# Fitting a nanobody to a PPOX class F420-dependent enzyme

This site on a PPOX class F420-dependent enzyme from Actinomycetes posed a mixed chemical problem. A short helix presented acidic and basic side chains close together, neighboring strands offered nonpolar surface, and the C-terminal tail added more charges and exposed backbone. A binder had to cover the nonpolar part while compensating any polar groups it took away from water.

The structures below were modeled, and every verdict on binding was a prediction drawn from them, with nothing measured.

Target sequence: MPTPPLPPDAVELLRRPNPAVMATLRADGAPASAATWYLWQDDGRVLLNLDATRVRLGHLRRDPRVSLTVLDAESWYTHLTLVGRVVELREDHGLADIDRLSRHYGGQPYADRTSPRWSAVVEVERWHGWGEQRA

Starting nanobody: DVQLVESGGGLVQAGGSLRLSCAASGFTFSSRAMYWGRQAPGKGREWVSFIRADGSRIVYASSVKGRFTISRDNAKNTLYLQMNNLKPEDTALYYCAKRQKNSWEIENHSWGQGTQVTVSS

In silico complex, binder last:
Amino acid sequence: MPTPPLPPDAVELLRRPNPAVMATLRADGAPASAATWYLWQDDGRVLLNLDATRVRLGHLRRDPRVSLTVLDAESWYTHLTLVGRVVELREDHGLADIDRLSRHYGGQPYADRTSPRWSAVVEVERWHGWGEQRA
Amino acid sequence: DVQLVESGGGLVQAGGSLRLSCAASGFTFSSRAMYWGRQAPGKGREWVSFIRADGSRIVYASSVKGRFTISRDNAKNTLYLQMNNLKPEDTALYYCAKRQKNSWEIENHSWGQGTQVTVSS
Repeated sequence: MPTPPLPPDAVELLRRPNPAVMATLRADGAPASAATWYLWQDDGRVLLNLDATRVRLGHLRRDPRVSLTVLDAESWYTHLTLVGRVVELREDHGLADIDRLSRHYGGQPYADRTSPRWSAVVEVERWHGWGEQRA
Repeated sequence: DVQLVESGGGLVQAGGSLRLSCAASGFTFSSRAMYWGRQAPGKGREWVSFIRADGSRIVYASSVKGRFTISRDNAKNTLYLQMNNLKPEDTALYYCAKRQKNSWEIENHSWGQGTQVTVSS
């Protein structure tokens, strides 16, 4: 798997509000995965945001290793996998981070204003892409 | 047998222009997306631009957008980079790279040897 920096066509795919699946490790080492929103940031890191009650948050607190597979919304045969680790895990006070994600994917602030949320910032270490990227 | 041969580099004053070429052989050029990349002395490699096989999609790094234009001539198996309003920060070895057909992995692909661009202030 290549290392960063990612080429311009890969970054362009990541900047779009594509469907994504994150993978984490359970305490017993078994894989766990779930669909998620993500935000590609200009510094090459990825912002994730989870409800405080999610089991995946506990996984990341124990083991920061994470992978994220991003599927081109127009053709899932085009996809990109990012492999890395959480380098920052912080409470999303005021829901600012989930609002960034919600606006990116749906154009509106996040509807649930009361449930506590946590942000995970991912440093990408390796990546792999498949398929020809479309405009 | 893949070969990528860059040319058109040189010394130019800030504000000037250069046109780079990348002559390709040993593969079906018209079926492959292409990149320009660069490496300044003492720095890591930086991606500059991408162009799809049929030329229908182009992406630029933010540092060069509006100043550089990537293009291709599939009949001549040649990739181009028109560089305008050059800045000292553009000083680097410029190289082209071929994308694999289905994988975006390019570290294991043939890279060109590069052509030096030096921009004096």

Numbering runs sequentially along each chain, without an antibody scheme. In the starting model, the binder's Tyr35, Trp47, Phe50, Arg57 and Val59 lay along the target's N-terminal stretch, between Pro5 and Glu12. In CDR3, Arg99 paired with target Asp9, and Trp104 sat among target Ala10, Leu13, Thr78, Leu80 and Trp127. This design was the first running best.

## 1. Position 32

With asparagine in place of Arg32, predicted binding was reduced, and the starting design stayed. This CDR1 arginine had made no lasting contact with the target, yet the variant could not be placed reliably. The contacts did not explain the loss.

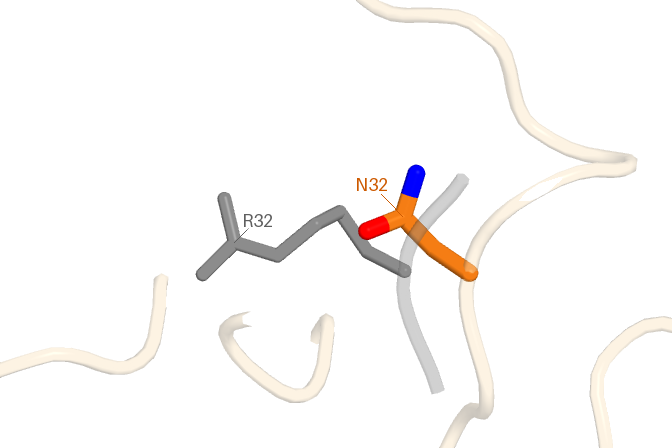
Asparagine in place of Arg32, with no target residue near enough to draw; close-ups show the old side chain in gray, the new in orange and target residues in blue. In every panel, a dashed line is a polar contact in that particular model; the description keeps to bonds found in a majority of the models.

## 2. Positions 32 and 57

Asparagine in place of Arg32, together with leucine in place of Arg57, improved predicted binding, and both changes were carried forward. Position 32 still had no regular partner. In CDR2, Arg57 had formed a salt bridge with target Glu12 and rested against Ala135, whereas leucine simply lay against Glu12.

Elsewhere, binder Lys101 gained a salt bridge to target Glu132, while binder Tyr35 lost its hydrogen bond to target Asp9. Only the leucine distinguished this variant from the previous one, so it helped in this background despite the lost ion pair.

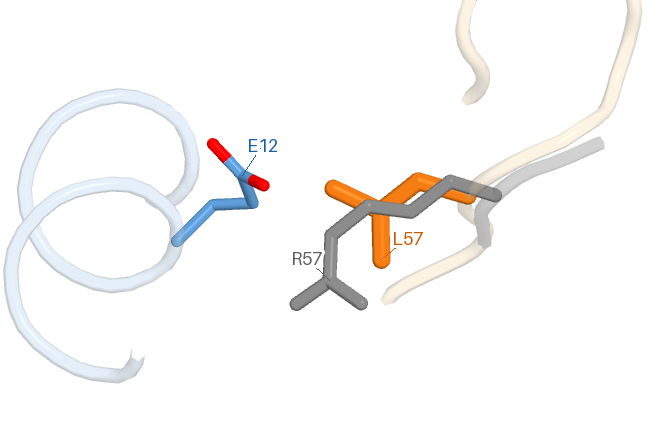
Leucine in place of Arg57 beside target Glu12, with the old binder laid onto the new pose.

## 3. Position 52

Lysine in place of Arg52 was expected to give a stronger binder, and it entered the running best. The CDR2 arginine had paired with target Glu12 but also sat near the positive charge of target Arg134. Lysine kept the salt bridge and the contact with target Ala135 without that close approach, so reduced repulsion was a plausible explanation. Binder Tyr35 also recovered its hydrogen bond to target Asp9.

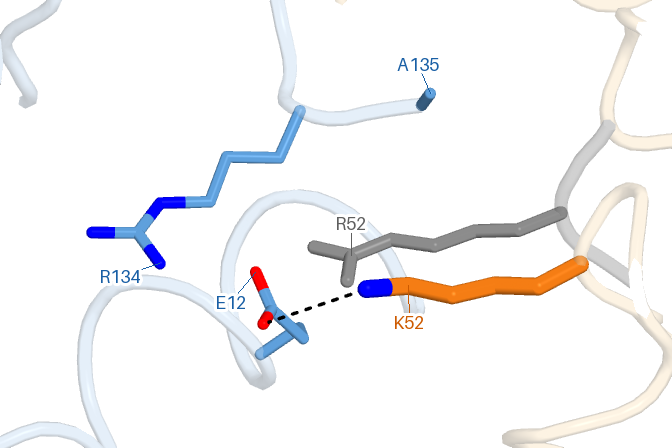
Lysine in place of Arg52, with target Glu12, Arg134 and Ala135.

## 4. Positions 102, 104 and 106

Tyrosine in place of Asn102, arginine in place of Trp104 and tryptophan in place of Ile106 together reduced predicted binding, and none was kept. The pose shifted. Where Ile106 had touched only target Pro7, Trp106 took over most of the old Trp104 site, including target Ala10, Thr78, Leu80 and Trp127.

Arg104 lay against target Trp130 and Gly131, Tyr102 lost the asparagine's hold on the tail, and binder Lys52 lost its salt bridge. One indole replacing another suggested that this patch suits a large aromatic ring, although refilling it did not make up for the whole rearrangement.

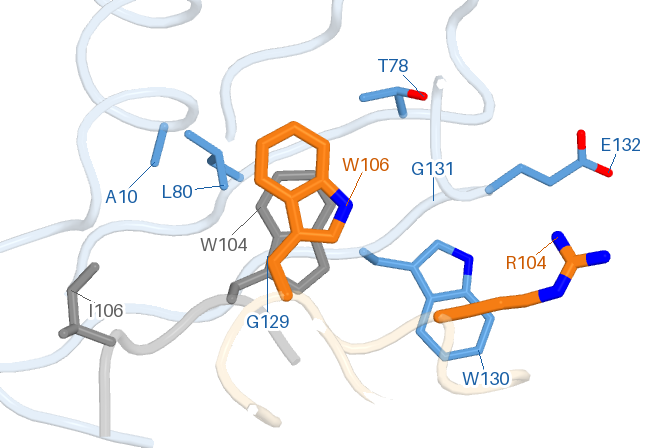
Arginine in place of Trp104 and tryptophan in place of Ile106 near target Ala10, Thr78, Leu80 and Trp130, with the old binder laid onto the new pose.

## 5. Position 105

Aspartate in place of Glu105 sharply reduced predicted binding, so glutamate stayed. It had rested against target Pro2, and the variant had no dependable pose. Aspartate has the same charge but one less methylene, so reach or CDR3 shape may have mattered, though that modest contact hardly explained so large a loss.

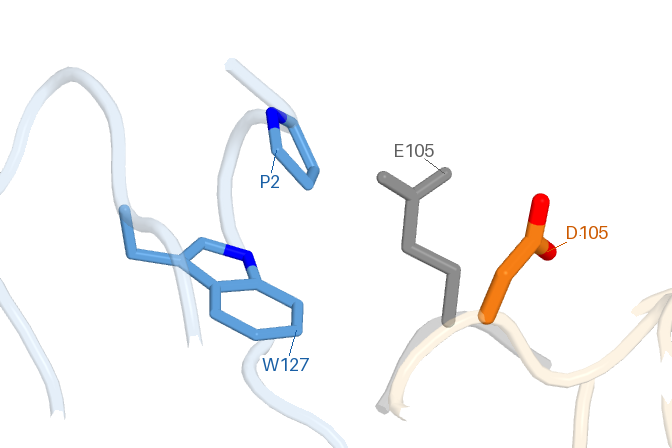
Aspartate in place of Glu105, with target Pro2 and Trp127.

## 6. Positions 102 and 104

The variant with arginine in place of Asn102 and phenylalanine in place of Trp104 was expected to be a much weaker binder and was dropped. Asn102 had hydrogen-bonded to target Glu132 and Gln133, while Trp104 had covered the nonpolar patch and bonded to the target's Gly131 backbone. The new arrangement was uncertain. Phenylalanine is smaller than tryptophan and lacks its ring NH, and arginine adds length and charge, so either change could have been responsible.

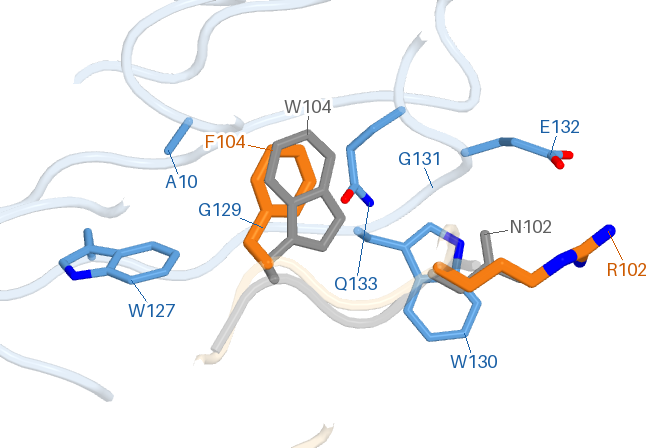
Phenylalanine in place of Trp104 and arginine in place of Asn102, with target Ala10, Trp127 and Gly129 through Gln133.

## 7. Positions 102 and 104

Phenylalanine in place of Asn102 and proline in place of Trp104 greatly reduced predicted binding, leaving the running best as it was. No trustworthy pose emerged. Phenylalanine cannot reproduce the asparagine's side-chain bond to the tail, and proline removes the broad indole surface while constraining the backbone. Their effects could not be separated.

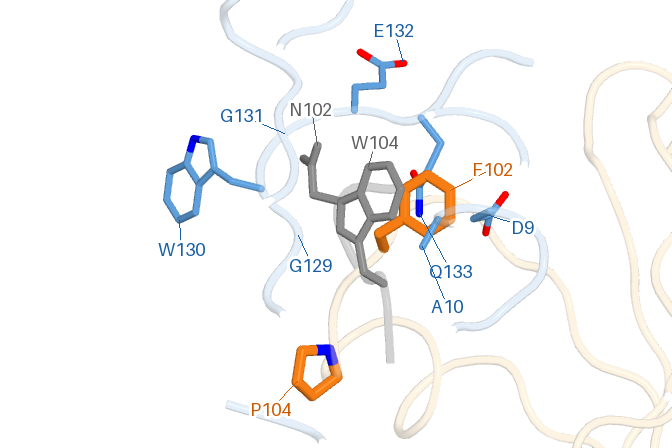
Proline in place of Trp104 and phenylalanine in place of Asn102, laid onto the earlier pose near target Asp9, Ala10 and Gly129 through Gln133.

## 8. Positions 52, 101 and 102

With phenylalanine in place of Lys52, arginine in place of Lys101 and tyrosine in place of Asn102, predicted binding was strongly reduced, and the changes were discarded. Phe52 still touched target Glu12 but could not pair with its charge. Arg101 retained the salt bridge to target Glu132 and added a bond to the Gln133 backbone. Tyr102 stayed on the tail, bonding to target Glu132 itself where asparagine had bonded to its backbone. The lost ion pair or the bulkier residue at 102 may have outweighed the additions.

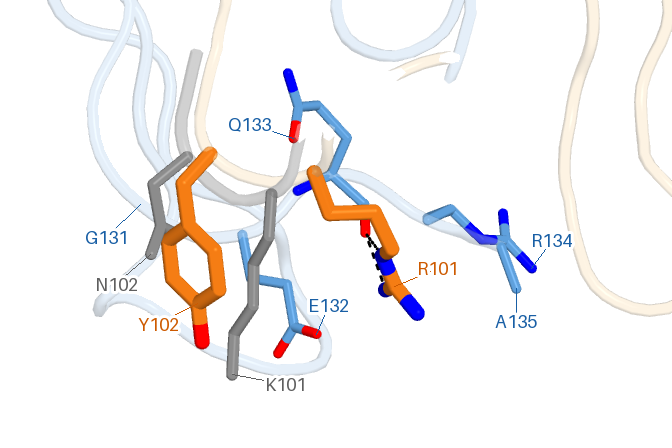
Tyrosine in place of Asn102 and arginine in place of Lys101, with target Gly131 through Ala135.

## 9. Positions 52, 101 and 105

Arginine in place of Lys52, glycine in place of Lys101 and serine in place of Glu105 were expected to make a far weaker binder and were not kept. The old residues had supplied salt bridges to target Glu12 and Glu132 and contact with Pro2. The variant's placement was unreliable, leaving renewed repulsion at 52, a lost charge at 101 and a shorter side chain at 105 all possible causes.

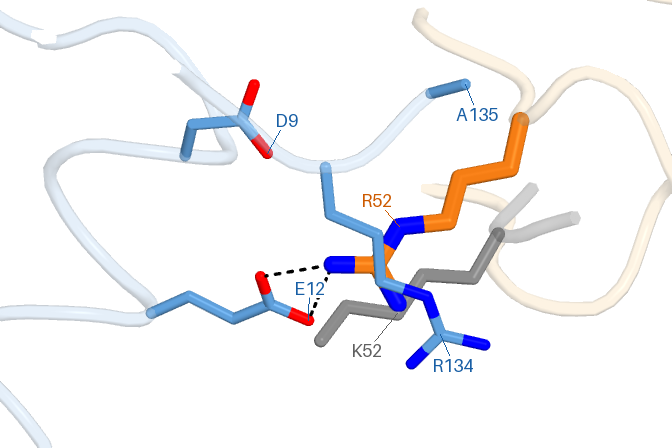
Arginine in place of Lys52, with target Asp9, Glu12, Arg134 and Ala135.

## 10. Position 35

Isoleucine in place of Tyr35 reduced predicted binding by a wide margin, so tyrosine remained. This CDR1 residue had lain against target Pro8 and hydrogen-bonded to Asp9. Isoleucine only grazed the proline, and new contacts from binder Trp47 and Val59 did not compensate. Tyrosine probably suited the spot by offering both a ring for the proline and a hydroxyl for the carboxylate.

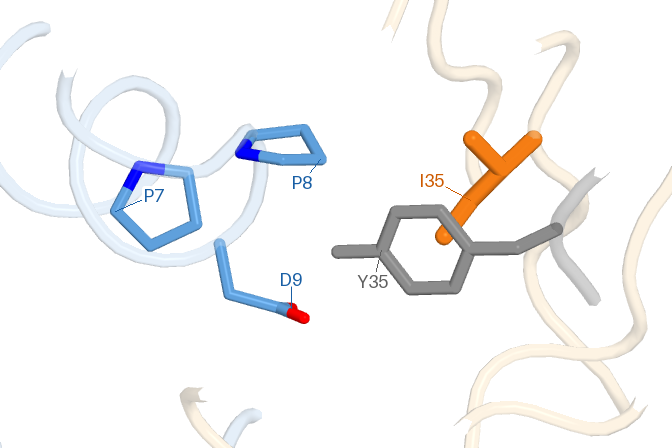
Isoleucine in place of Tyr35, with target Pro7, Pro8 and Asp9.

## 11. Position 57

With arginine in place of Leu57, predicted binding was greatly reduced, and the running best stood. Leucine had rested on target Glu12, whereas the arginine variant could not be positioned with confidence. This agreed with the second variant: a nearby acid was apparently not enough to make a positive charge useful.

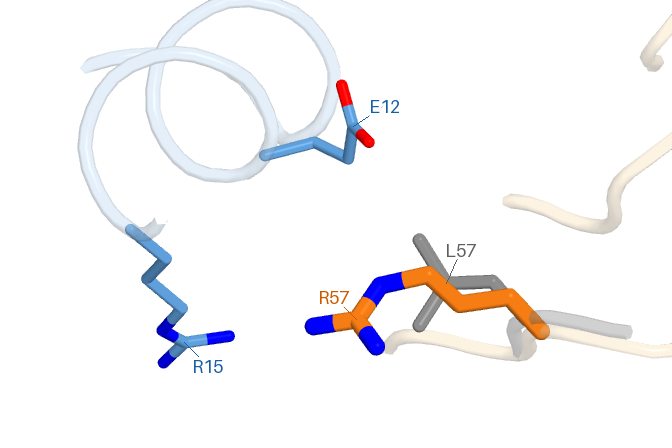
Arginine in place of Leu57, laid onto the earlier pose beside target Glu12 and Arg15.

## 12. Positions 31, 57 and 100

Isoleucine in place of Ser31, arginine in place of Leu57 and lysine in place of Gln100 improved predicted binding, and all three joined the running best. In a shifted pose, Ile31 met target Arg134, where serine had had no consistent partner. Lys100 used its backbone to bond to target Gln133, which glutamine had only brushed. Arg57 formed salt bridges with target Glu12 and Glu74, despite lying near Arg16.

Because the same arginine had fared badly alone, one or both companion changes evidently mattered, perhaps by favoring a pose in which it reached both acids.

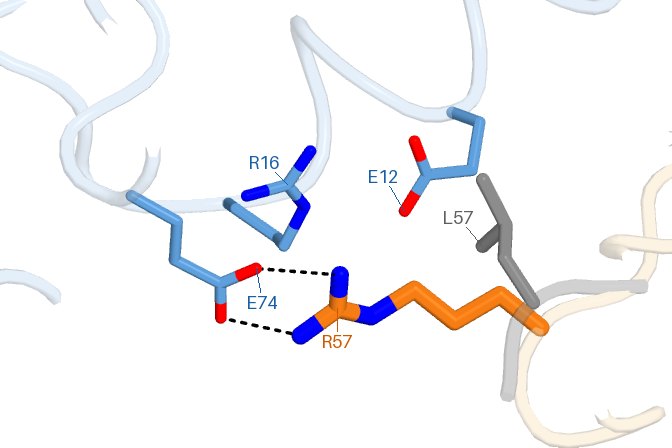
Arginine in place of Leu57 near target Glu12, Arg16 and Glu74, with the old binder laid onto the new pose.

## 13. Position 33

Asparagine in place of Ala33 was expected to yield a stronger binder and was carried forward. Alanine had made no persistent contact, and asparagine only just reached target Asp9. Meanwhile, binder Lys98 gained hydrogen bonds to target Gln133 and the Arg134 backbone, and binder Lys100 lost its backbone bond. The benefit may therefore have been indirect, through the way CDR1 and CDR3 settled against the tail.

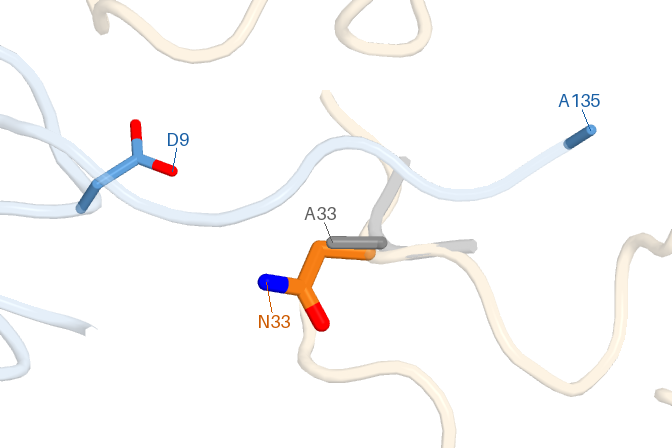
Asparagine in place of Ala33, with target Asp9 and Ala135.

## 14. Positions 32, 57 and 58

Tyrosine in place of Asn32, glutamate in place of Arg57 and glutamine in place of Ile58 sharply reduced predicted binding and were set aside. By now Asn32 was bonding to the backbone of target Arg134, while Ile58 only skimmed target Arg15. The variant gave no reliable pose. Putting an acid where arginine had bridged target Glu12 and Glu74 plausibly caused repulsion, but that change was not tested alone.

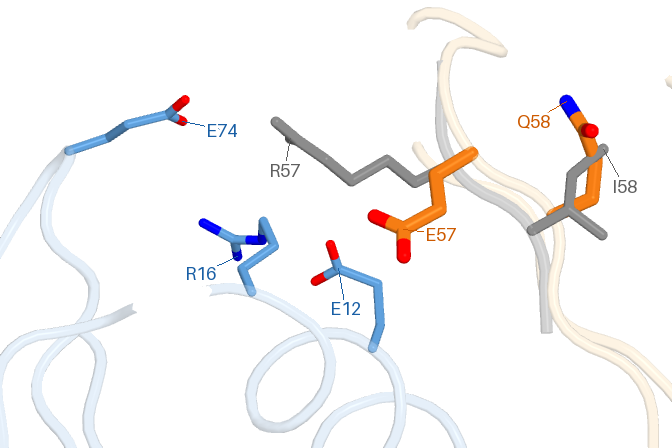
Glutamate in place of Arg57 and glutamine in place of Ile58, laid onto the earlier pose near target Glu12, Arg16 and Glu74.

## 15. Position 102

With tyrosine in place of Asn102, the nanobody was expected to be a much weaker binder, so asparagine stayed. Tyrosine preserved the backbone pairing with target Gly131 but lost the side-chain bond to the Gln133 backbone. Binder Asn32 also let go of target Arg134, and binder Lys98 lost its bond to target Gln133. The compact amide probably helped position the tail for its other partners.

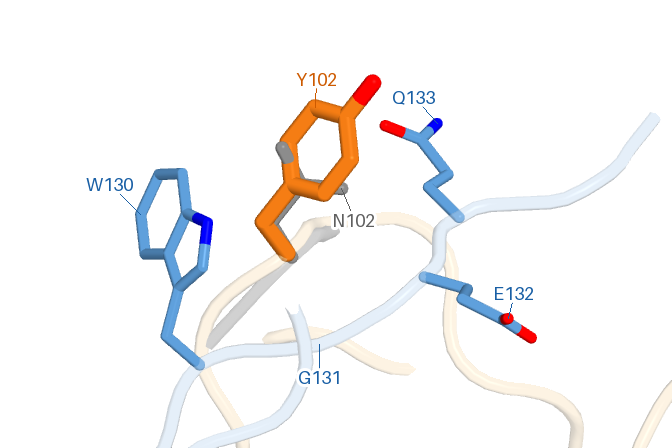
Tyrosine in place of Asn102, with target Trp130 through Gln133.

## 16. Position 32

Serine in place of Asn32 reduced predicted binding and was not retained. Asparagine had lain against target Arg134 and hydrogen-bonded to its backbone, while serine made only glancing contact. Although also polar, serine was probably too short to make that bond.

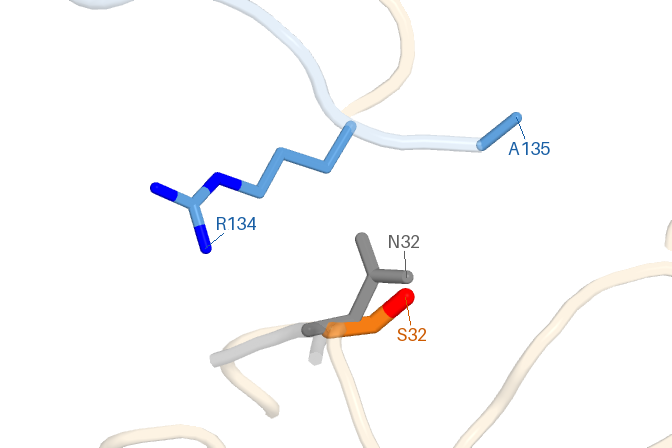
Serine in place of Asn32, with target Arg134 and Ala135.

## The overall best design

Variant 13 finished as the overall best, with a confidently modeled interface and predicted binding greatly improved over the start. It carried isoleucine in place of Ser31, asparagine in place of both Arg32 and Ala33, and lysine in place of both Arg52 and Gln100. Position 57 had returned to arginine.

Final sequence: DVQLVESGGGLVQAGGSLRLSCAASGFTFSINNMYWGRQAPGKGREWVSFIKADGSRIVYASSVKGRFTISRDNAKNTLYLQMNNLKPEDTALYYCAKRKKNSWEIENHSWGQGTQVTVSS

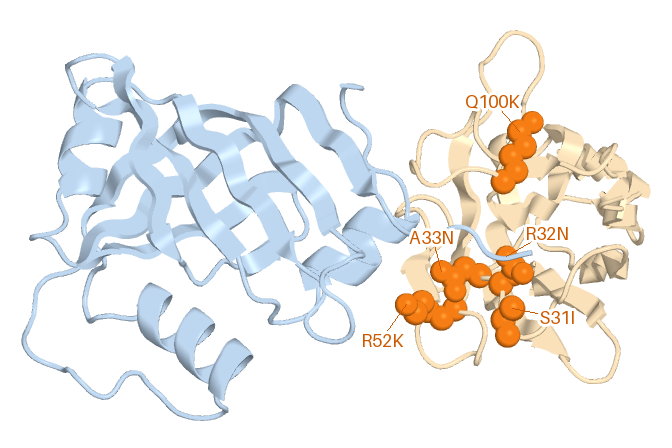
The whole final complex, with the target in pale blue, the binder in pale orange and side chains that differ from the start as orange spheres.

## What this target wants from a binder

The predictions favored a tryptophan at binder position 104, covering the patch around target Ala10, Thr78, Leu80 and Trp127, although it was never changed alone. Along the target's helix, they favored Tyr35 for its ring and hydroxyl, supported by binder Trp47, Phe50 and Val59. Positive side chains met the acids, with Arg99 at target Asp9 and Lys52 at target Glu12. Position 57 depended on context: leucine was preferred at first, and arginine was accommodated alongside Ile31 and Lys100.

At the target's tail, the predictions favored compact amides that could bond to backbone, namely binder Asn32 and Asn102, with Asn33 helping nearby. They disfavored shortening binder Asn32 or Glu105, putting isoleucine at 35 and adding bulk at 102. Combinations that removed Trp104, took the charge from 52 or put an acid at 57 were also predicted to bind more weakly.